Q: What is the target, and where does the binder sit?

A: The target is YhjD, or possibly one domain of it. The site spans several helices and neighbouring strands, and the binder is a nanobody. Every structure and outcome here is a model's prediction, untested by experiment.

Q: Here are the sequences, each numbered consecutively rather than by an antibody scheme.

Target: MTRLSRIQLQMMEQAIFLPMVISILNRDLAHLKEHQPFKLNEPYIQLVTFTLKEAQKELYQLKQDLRKEKMKVQQIEHDEGFTTYLFVMDGYEEKHKYFNPRIRHRVEELLTYYFLHQEK

Starting nanobody: QVKLQQSGGGLVQPGGSLRLSCAASESVLDVNTVGWYRQAPGNQRELVATINSLDVTNYADSVKGRFTISRDNAKNTVYLQMNNLEPGDTAVYYCNLVENIPFLDPEDYWGQGTQVTVSS

Backbone model:
């Protein structure tokens, strides 16, 4: 049960998942450049590079919006099955526990979205 | 793949100040948790301070109020400002970057270490 509005919850969750997407893209880009695993590698390198830049722009804007709304997110617990985040707003805190496979699914959906919707 | 290059440190009298720096070879500090650890001879490496991707900080009790962690993403550098130093702060200080992706194997990156000596 949460006191967050739907928009506040979306911002908090994006603050969790978008940094993970960017970290994965950084690892994938390094892998592509080092190992060149495909027959034609440059299109994949360009796709990942462009996607990374767009995700970084969105993270910058998200950080500005979070600061304006006095919102913070922090991982506070992690085990094999679950990860717990502390959602902090001006004068208020909530704990949110996520099933780790669901985190994976959400990050995959977000990354897929960025790959498939690369306009501007 | 990520390289962390430390600088700063040295010999200082009790009550003095030092600023440690840790520069990353890639723009990864703004999406990961970065921290400082220290290890004195004969002791285990202990946490000093962390800062996450959203600028939430945590400090060991022994350094609260005296040390400040900060980050300059434009320079890909994290800092540890150490004030009011005590002989008990003498240690090798290490910066650390941790990727917080719950469904992947963790990747840790460490700087080379910087000696801080506080002598009367």
């Amino acid at each position: 049960m949460t006191r967050l509005s739907r928009i506040q919850l979306q911002m908090m969750e994006q603050a969790i998942f978008l940094p993970m997407v960017i970290s994965i893209l950084n690892r994938d880009l390094a892998h592509l450049k080092e190992h060149q695993p495909f027959k034609l590698n440059e299109p994949y390198i360009q796709l990942v590079t462009f996607t990374l830049k767009e995700a970084q722009k969105e993270l910058y804007q998200l950080k500005q919006d979070l600061r304006k709304e006095k919102m913070k997110v922090q991982q506070i617990e992690h085990d094999e099955g679950f990860t717990t985040y502390l959602f902090v707003m001006d004068g208020y805190e909530e704990k949110h526990k996520y099933f780790n496979p669901r985190i994976r699914h959400r990050v995959e959906e977000l990354l897929t979205y960025y790959f498939l919707h690369q306009e501007k | 793949q990520v390289k962390l290059q430390q600088s700063g440190g040295g010999l200082v009298q009790p009550g003095g100040s030092l600023r440690l720096s840790c520069a990353a070879s890639e723009s990864v500090l703004d999406v990961n948790t970065v921290g400082w650890y220290r290890q004195a001879p004969g002791n285990q490496r202990e946490l000093v301070a962390t800062i996450n991707s959203l600028d939430v900080t945590n400090y060991a009790d022994s350094v609260k109020g005296r040390f400040t962690i900060s980050r300059d993403n434009a320079k890909n550098t994290v800092y540890l400002q150490m004030n009011n130093l005590e002989p008990g702060d003498t240690a090798v200080y290490y910066c650390n970057l941790v990727e917080n992706i719950p469904f992947l194997d963790p990747e840790d990156y460490w700087g080379q270490g910087t000696q801080v000596t506080v002598s009367s």

How do they meet?

A: The nanobody's CDR1 loop rests on target Pro19 and Ile22. CDR2 reaches target Ala15, Lys63 and the strand bearing Lys72 and Val73, while CDR3 covers a helical surface including target Met20, Ile24 and Arg27. Mutations are always in the nanobody, and each mutant is built on and compared with the best design so far.

Q: In CDR3, Leu104 lies against target Ile24. What does L104R do?

A: It is predicted to be neutral and is not kept. The arginine finds no lasting partner, and binder Ile101 and Pro102 lose some packing, so the leucine's contact seems dispensable in this design.

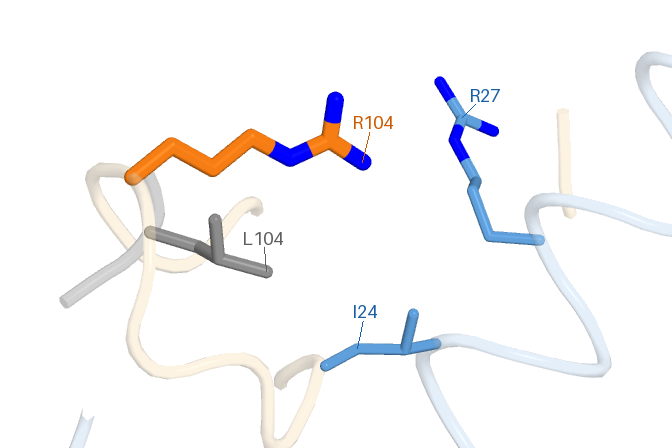
L104R near target Ile24 and Arg27, with the old side chain gray, the new one orange and target residues blue. These views use one predicted model apiece and draw its polar contacts as dashes; the discussion ignores those that don't recur across predictions.

Q: Binder Ser27 grazes target Asn26, and Glu99 forms a salt bridge with target Arg27. What about S27N+E99K?

A: The ranking hardly moves, so neither is retained. Asn27 only brushes the target and Lys99 loses the bridge. A new one, from binder Asp55 to target Arg67, may compensate.

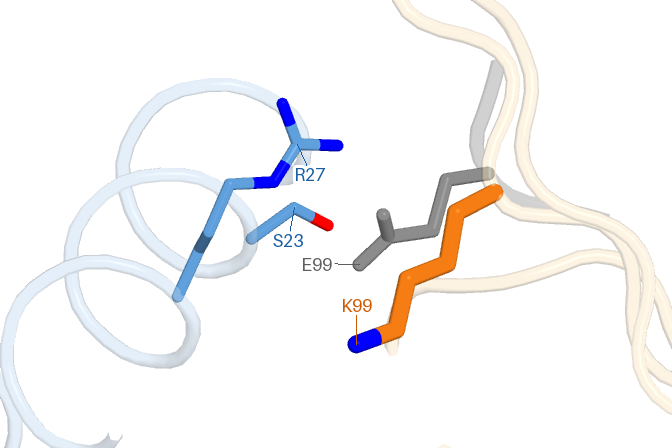
E99K beside target Ser23 and Arg27.

Q: The backbone of Ser53 in CDR2 hydrogen-bonds to target Lys63, and Ile101 packs against target Met20. How does S53H+I101A fare?

A: It ranks better and becomes the best design so far. His53 keeps the backbone bond, while its ring rests on target Pro19 and it hydrogen-bonds to the backbone of target Ala15. Ala101 scarcely reaches Met20. The histidine looks the likelier contributor, though this pair cannot separate them.

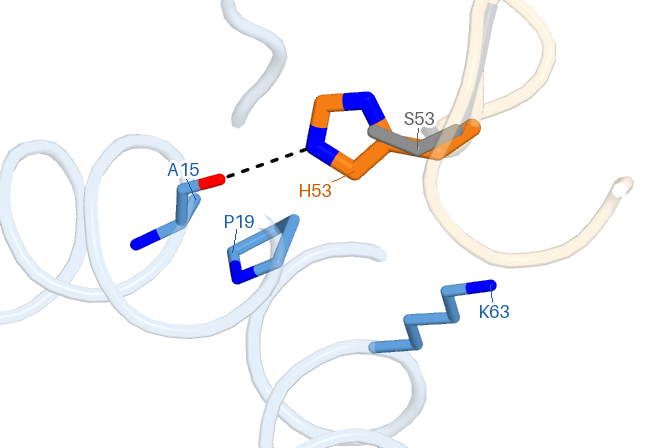
S53H with target Ala15, Pro19 and Lys63.

Q: Ala101 now just skims target Met20. What follows from reverting it with A101I?

A: That is predicted to be beneficial and is carried forward. Isoleucine covers Met20 again, and binder Pro102 regains target Thr83 and Ile103, suggesting that hydrophobic bulk seats the loop. Only S53H now differs from the start, which isolates it as a gain.

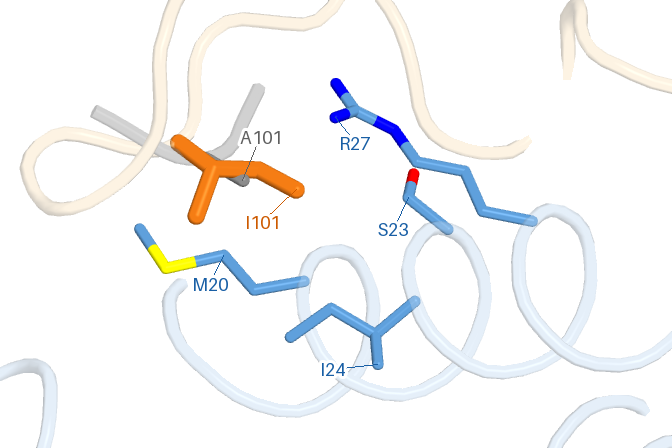
A101I with target Met20, Ser23, Ile24 and Arg27.

Q: In CDR1, Val31 sits on target Pro19 and Ile22, and Asn32 lightly touches target Ser23. And V31L+N32K?

A: This mutant is less likely to bind, by the model, and is dropped. Leu31 extends its packing to Ser23, but Lys32 brings positive charge near target Arg27. Repulsion or crowding could be responsible, and neither mutation appears alone.

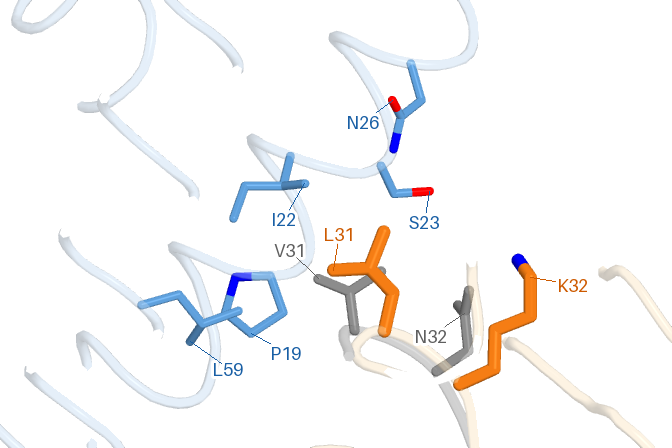
V31L+N32K near target Pro19, Ile22, Ser23, Asn26 and Leu59.

Q: Val56 in CDR2 leans on target Lys72 and Gln74. What happens with V56Y?

A: It ranks far worse, so valine stays. The tyrosine touches the same residues, and the contacts do not explain the drop.

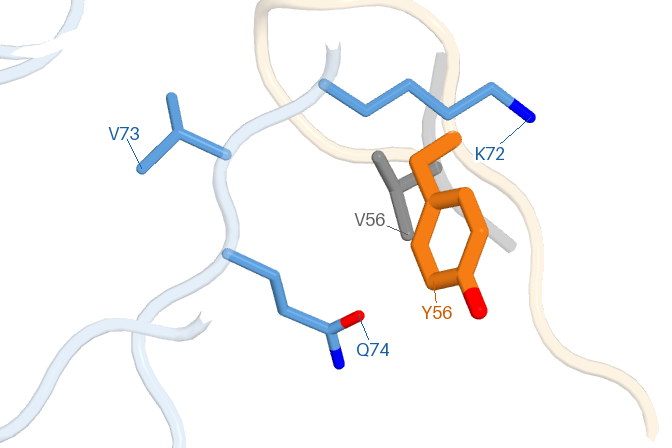
V56Y beside target Lys72, Val73 and Gln74.

Q: Binder Asn100 hydrogen-bonds to target Gln75. How does N100D compare?

A: It is about as likely to bind, by the model, and is set aside. Aspartate only grazes target Gln75 and His78, so that bond probably contributes little.

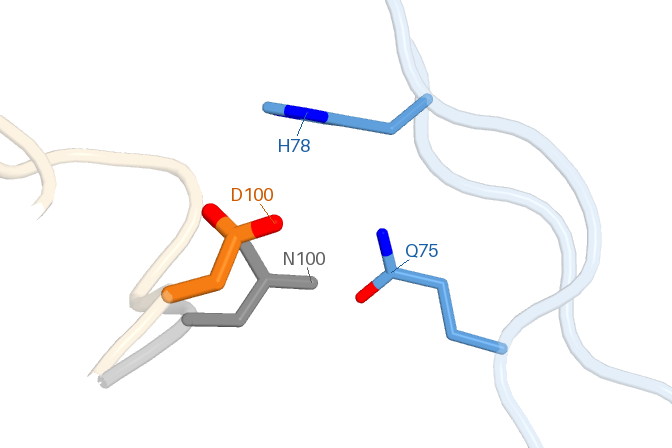
N100D near target Gln75 and His78.

Q: Asp30 in CDR1 bonds to target Lys63 through its backbone. What about D30Y?

A: The prediction is neutral, and Asp30 remains. Tyrosine keeps that bond, lies against target Ile22, Gln56 and Leu59, and hydrogen-bonds to Gln56. Extra contact need not improve a design.

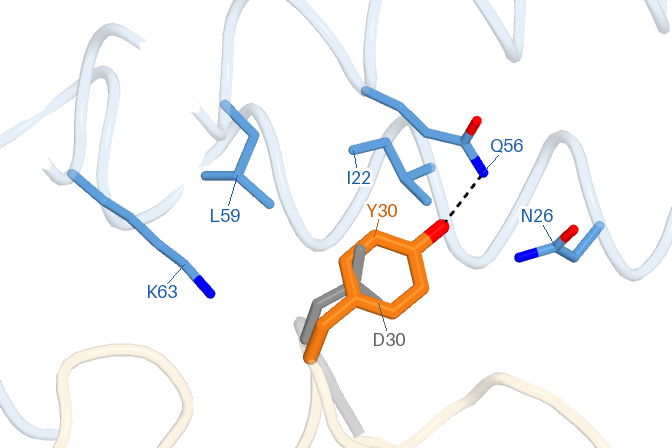
D30Y with target Ile22, Asn26, Gln56, Leu59 and Lys63.

Q: Leu29 has no consistent partner, while His53 engages target Ala15, Pro19 and Lys63. What does L29F+H53S do?

A: It is predicted to be strongly deleterious and is discarded. Phe29 also stays off the target. Ser53 loses the bond to Ala15, and binder Leu54 shifts away from target Lys63 and Lys72. This fits histidine's earlier benefit, although Phe29 may share the blame.

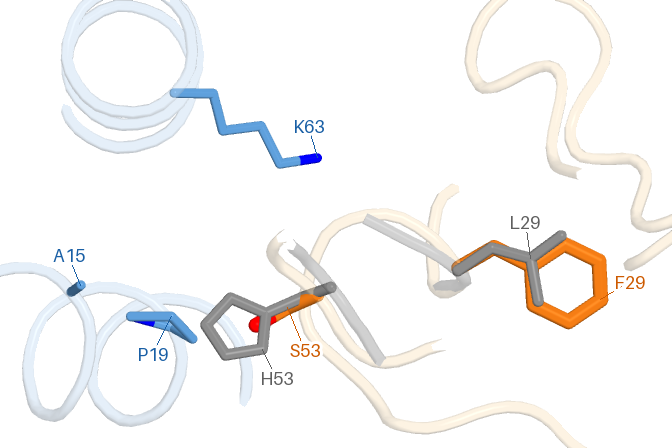
L29F+H53S, shown with target Ala15, Pro19 and Lys63.

Q: Returning to Asp30 and its backbone bond to target Lys63, what about D30W?

A: It ranks about level and is not adopted. Tryptophan spreads over target Gln56, Leu59 and Lys63, while binder Val31 trades target Pro19 for Leu59. Aspartate, tyrosine and tryptophan all preserve the backbone bond, which may explain the tolerance.

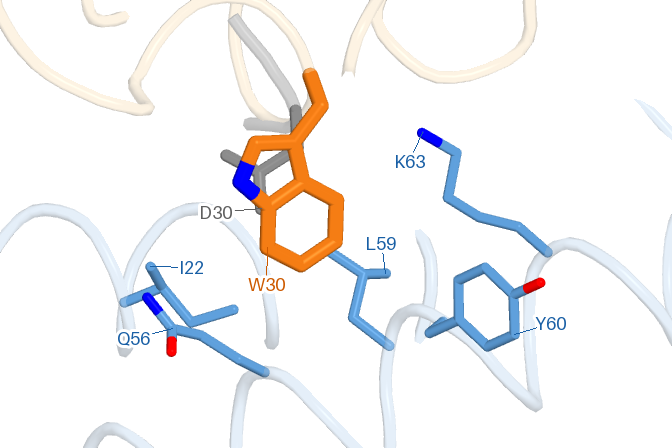
D30W with target Ile22, Gln56, Leu59, Tyr60 and Lys63.

Q: Glu107 in CDR3 both packs and forms a salt bridge with target Arg27. How does E107S fare?

A: It is predicted to be neutral, so glutamate stays. Serine hardly reaches Arg27, suggesting that this salt bridge is worth little.

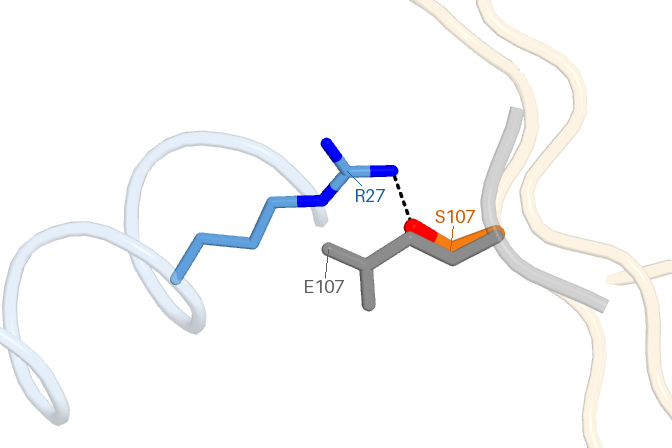
E107S beside target Arg27.

Q: With Val56 on target Lys72 and Gln74, and Glu107 paired with target Arg27, what comes of V56Y+E107R?

A: The pair is more likely to bind, by the model, and becomes the best design so far. Tyr56 now also reaches target Val88. Around it, binder Asn52 bonds to target Gln74, His53 packs against target Lys63, and the Asp55 backbone bonds to target Lys72. Arg107 lies against Arg27 despite their like charges, as arginines can when they stack.

V56Y alone ranked far worse, so its effect depends on position 107. Perhaps the arginine lets CDR2 settle more closely, but E107R is never seen alone.

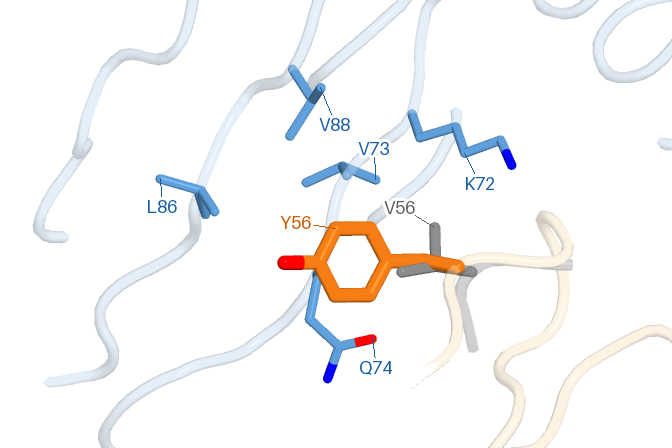
V56Y with target Lys72, Val73, Gln74, Leu86 and Val88.

Q: Binder Arg107 now rests against target Arg27. What does R107Y do?

A: It ranks much worse and is rejected. Tyrosine still packs there, yet binder Asn52 loses target Gln74 and His53 loses its packing on target Lys63. Removing the like charge is no help, and arginine may support the distant CDR2 fit.

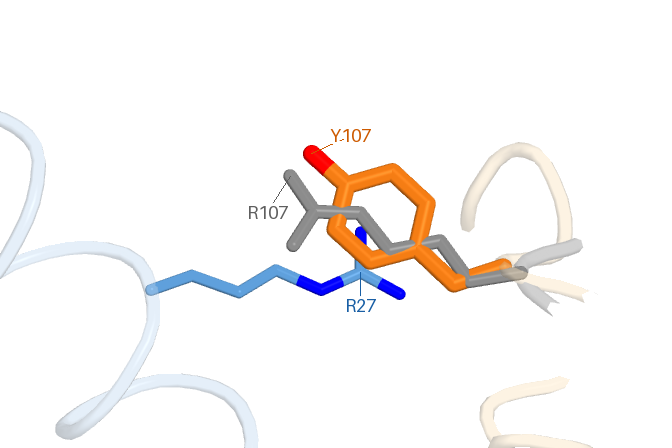
R107Y beside target Arg27.

Q: Glu99 still has its salt bridge to target Arg27. And E99L?

A: The mutant is far less likely to bind, by the model, so Glu99 stays. Leucine makes no stable contact, and the same CDR2 contacts disappear. Since E99K was tolerated alongside S27N, the acid may matter chiefly once binder Arg107 adds positive charge nearby.

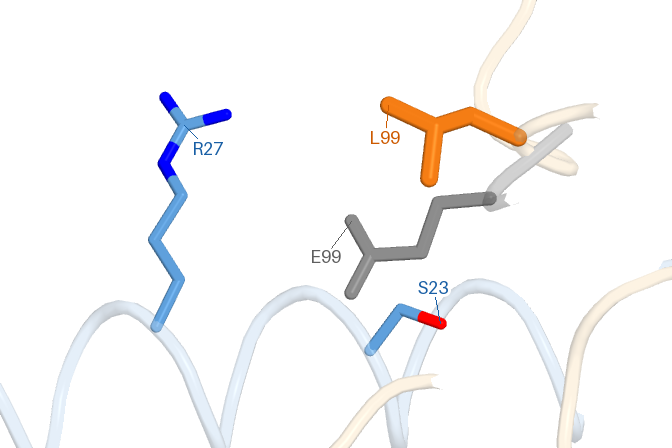
E99L near target Ser23 and Arg27.

Q: Asn58 has no regular contact, and Leu104 touches target Ile24. What about N58F+L104G?

A: It is predicted to be highly deleterious and is not kept. Neither new residue engages the target, and binder Tyr56 loses target Val88. L104R gave up Ile24 without penalty in the starting design, so glycine's flexibility, Phe58 or the changed background may matter more than that contact.

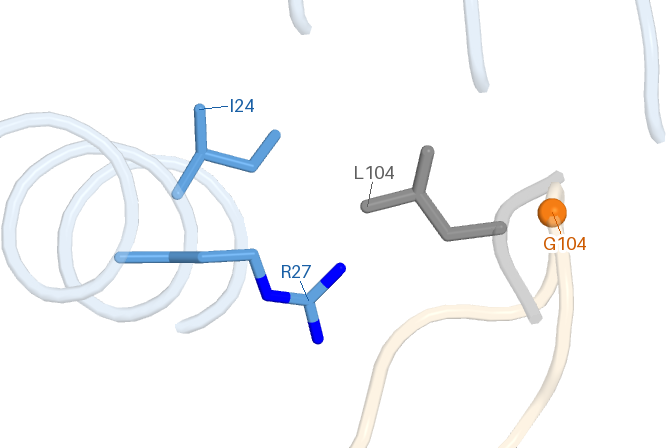
L104G near target Ile24 and Arg27.

Q: Tyr56 covers target Lys72, Gln74 and Val88, and Ile101 sits on target Met20. How does Y56D+I101L compare?

A: It ranks far worse and is dropped. Asp56 forms a salt bridge with Lys72, and Leu101 adds target Ser23 and Ile24, but the ring's packing is gone and neighbouring CDR2 contacts fall away. A charge pair may be a poor substitute, though the two effects are not separated.

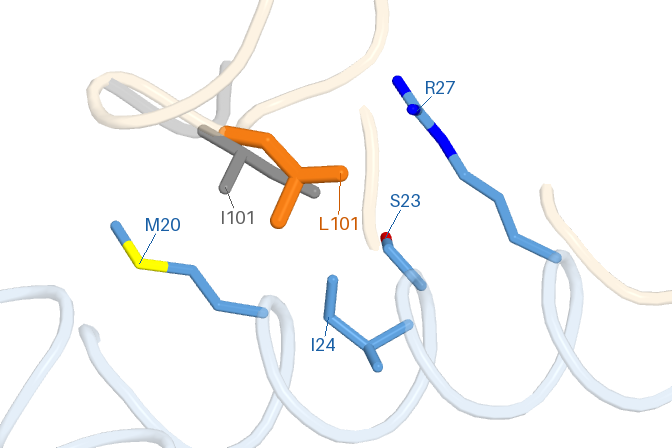
I101L with target Met20, Ser23, Ile24 and Arg27.

Q: Binder Glu99 and Arg107 both meet target Arg27. What happens with E99P+R107K?

A: The model finds it much less likely to bind, and neither mutation is retained. Pro99 only brushes target Gln75, and Lys107 has no steady partner. Leaving Arg27 without either contact may be the cost, or proline may distort the loop.

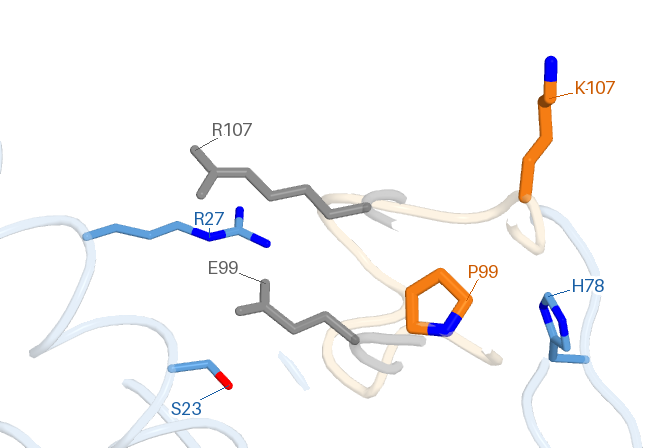
E99P+R107K near target Ser23, Arg27 and His78.

Q: Tyr56 spans target Lys72, Gln74 and Val88. What about Y56H?

A: It is predicted to be strongly deleterious, so tyrosine stays. Histidine packs and hydrogen-bonds with Gln74 but misses Lys72 and Val88, and binder Asn52 loses its own bond to Gln74. In this background, the smaller ring seems unable to span the strands.

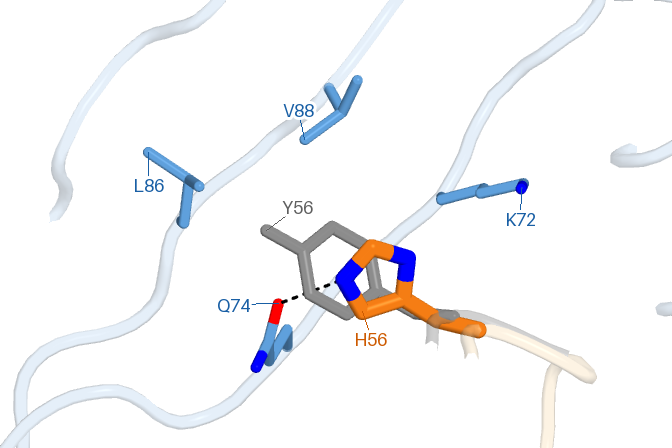
Y56H with target Lys72, Gln74, Leu86 and Val88.

Q: Leu54 nestles among target Lys63, Leu66, Lys72 and Val73, and Phe103 among target Ile24, Ile103, Arg104 and Val107. What does L54M+F103Y do?

A: It ranks much worse and is discarded. Met54 makes only glancing contacts, and binder Asn52 loses its bonds to the strand. Tyr103 hydrogen-bonds to target His78 and Asn100, keeping Ile103 but leaving its other partners. The hydroxyl may draw the ring out of its largely hydrophobic seat, though either mutation could cause the drop.

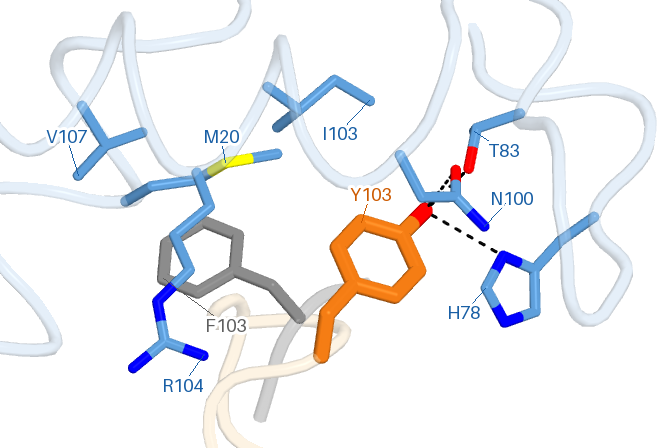
F103Y with target Met20, His78, Thr83, Asn100, Ile103, Arg104 and Val107.

Q: Which design is best overall?

A: The one carrying S53H+V56Y+E107R. It ranks far better than the start, and its interface is predicted with confidence.

Final nanobody: QVKLQQSGGGLVQPGGSLRLSCAASESVLDVNTVGWYRQAPGNQRELVATINHLDYTNYADSVKGRFTISRDNAKNTVYLQMNNLEPGDTAVYYCNLVENIPFLDPRDYWGQGTQVTVSS

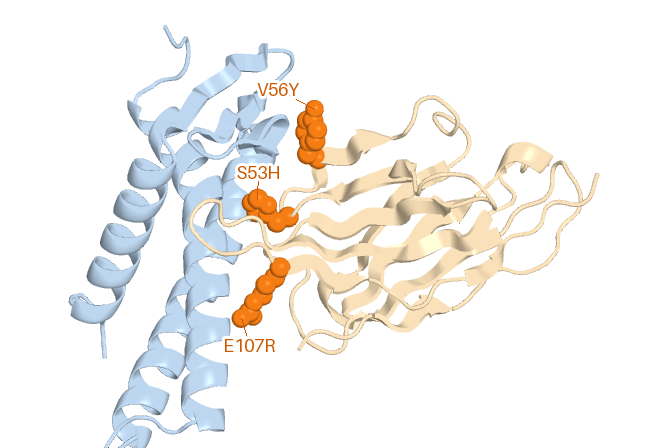
The whole final complex, with the target pale blue, the binder pale orange and side chains that differ from the start as orange spheres.

Q: What does this target want from a binder?

A: The predictions favor a closely fitted CDR2. Histidine at 53 bonds to target Ala15 and packs against Pro19 and Lys63, Asn52 bonds to target Val73 and Gln74, and Leu54 sits by target Leu66. Tyrosine at 56 suits the strands, but among these mutants only with arginine at 107.

In CDR3, they favor isoleucine over alanine at 101, against target Met20. Pro102 and Phe103 supply further hydrophobic packing, though neither is changed alone. Target Arg27 is best met by binder Glu99 and Arg107 together.

In the best design, the predictions argue against leucine at 99, tyrosine at 107 and histidine at 56. More tentatively, because they come from paired mutations, avoid lysine at 32, methionine at 54, tyrosine at 103 and glycine at 104. Aromatic bulk at 30 brings no predicted gain. Tolerance seen in one design may not carry into another, so judge each mutation alongside those already present.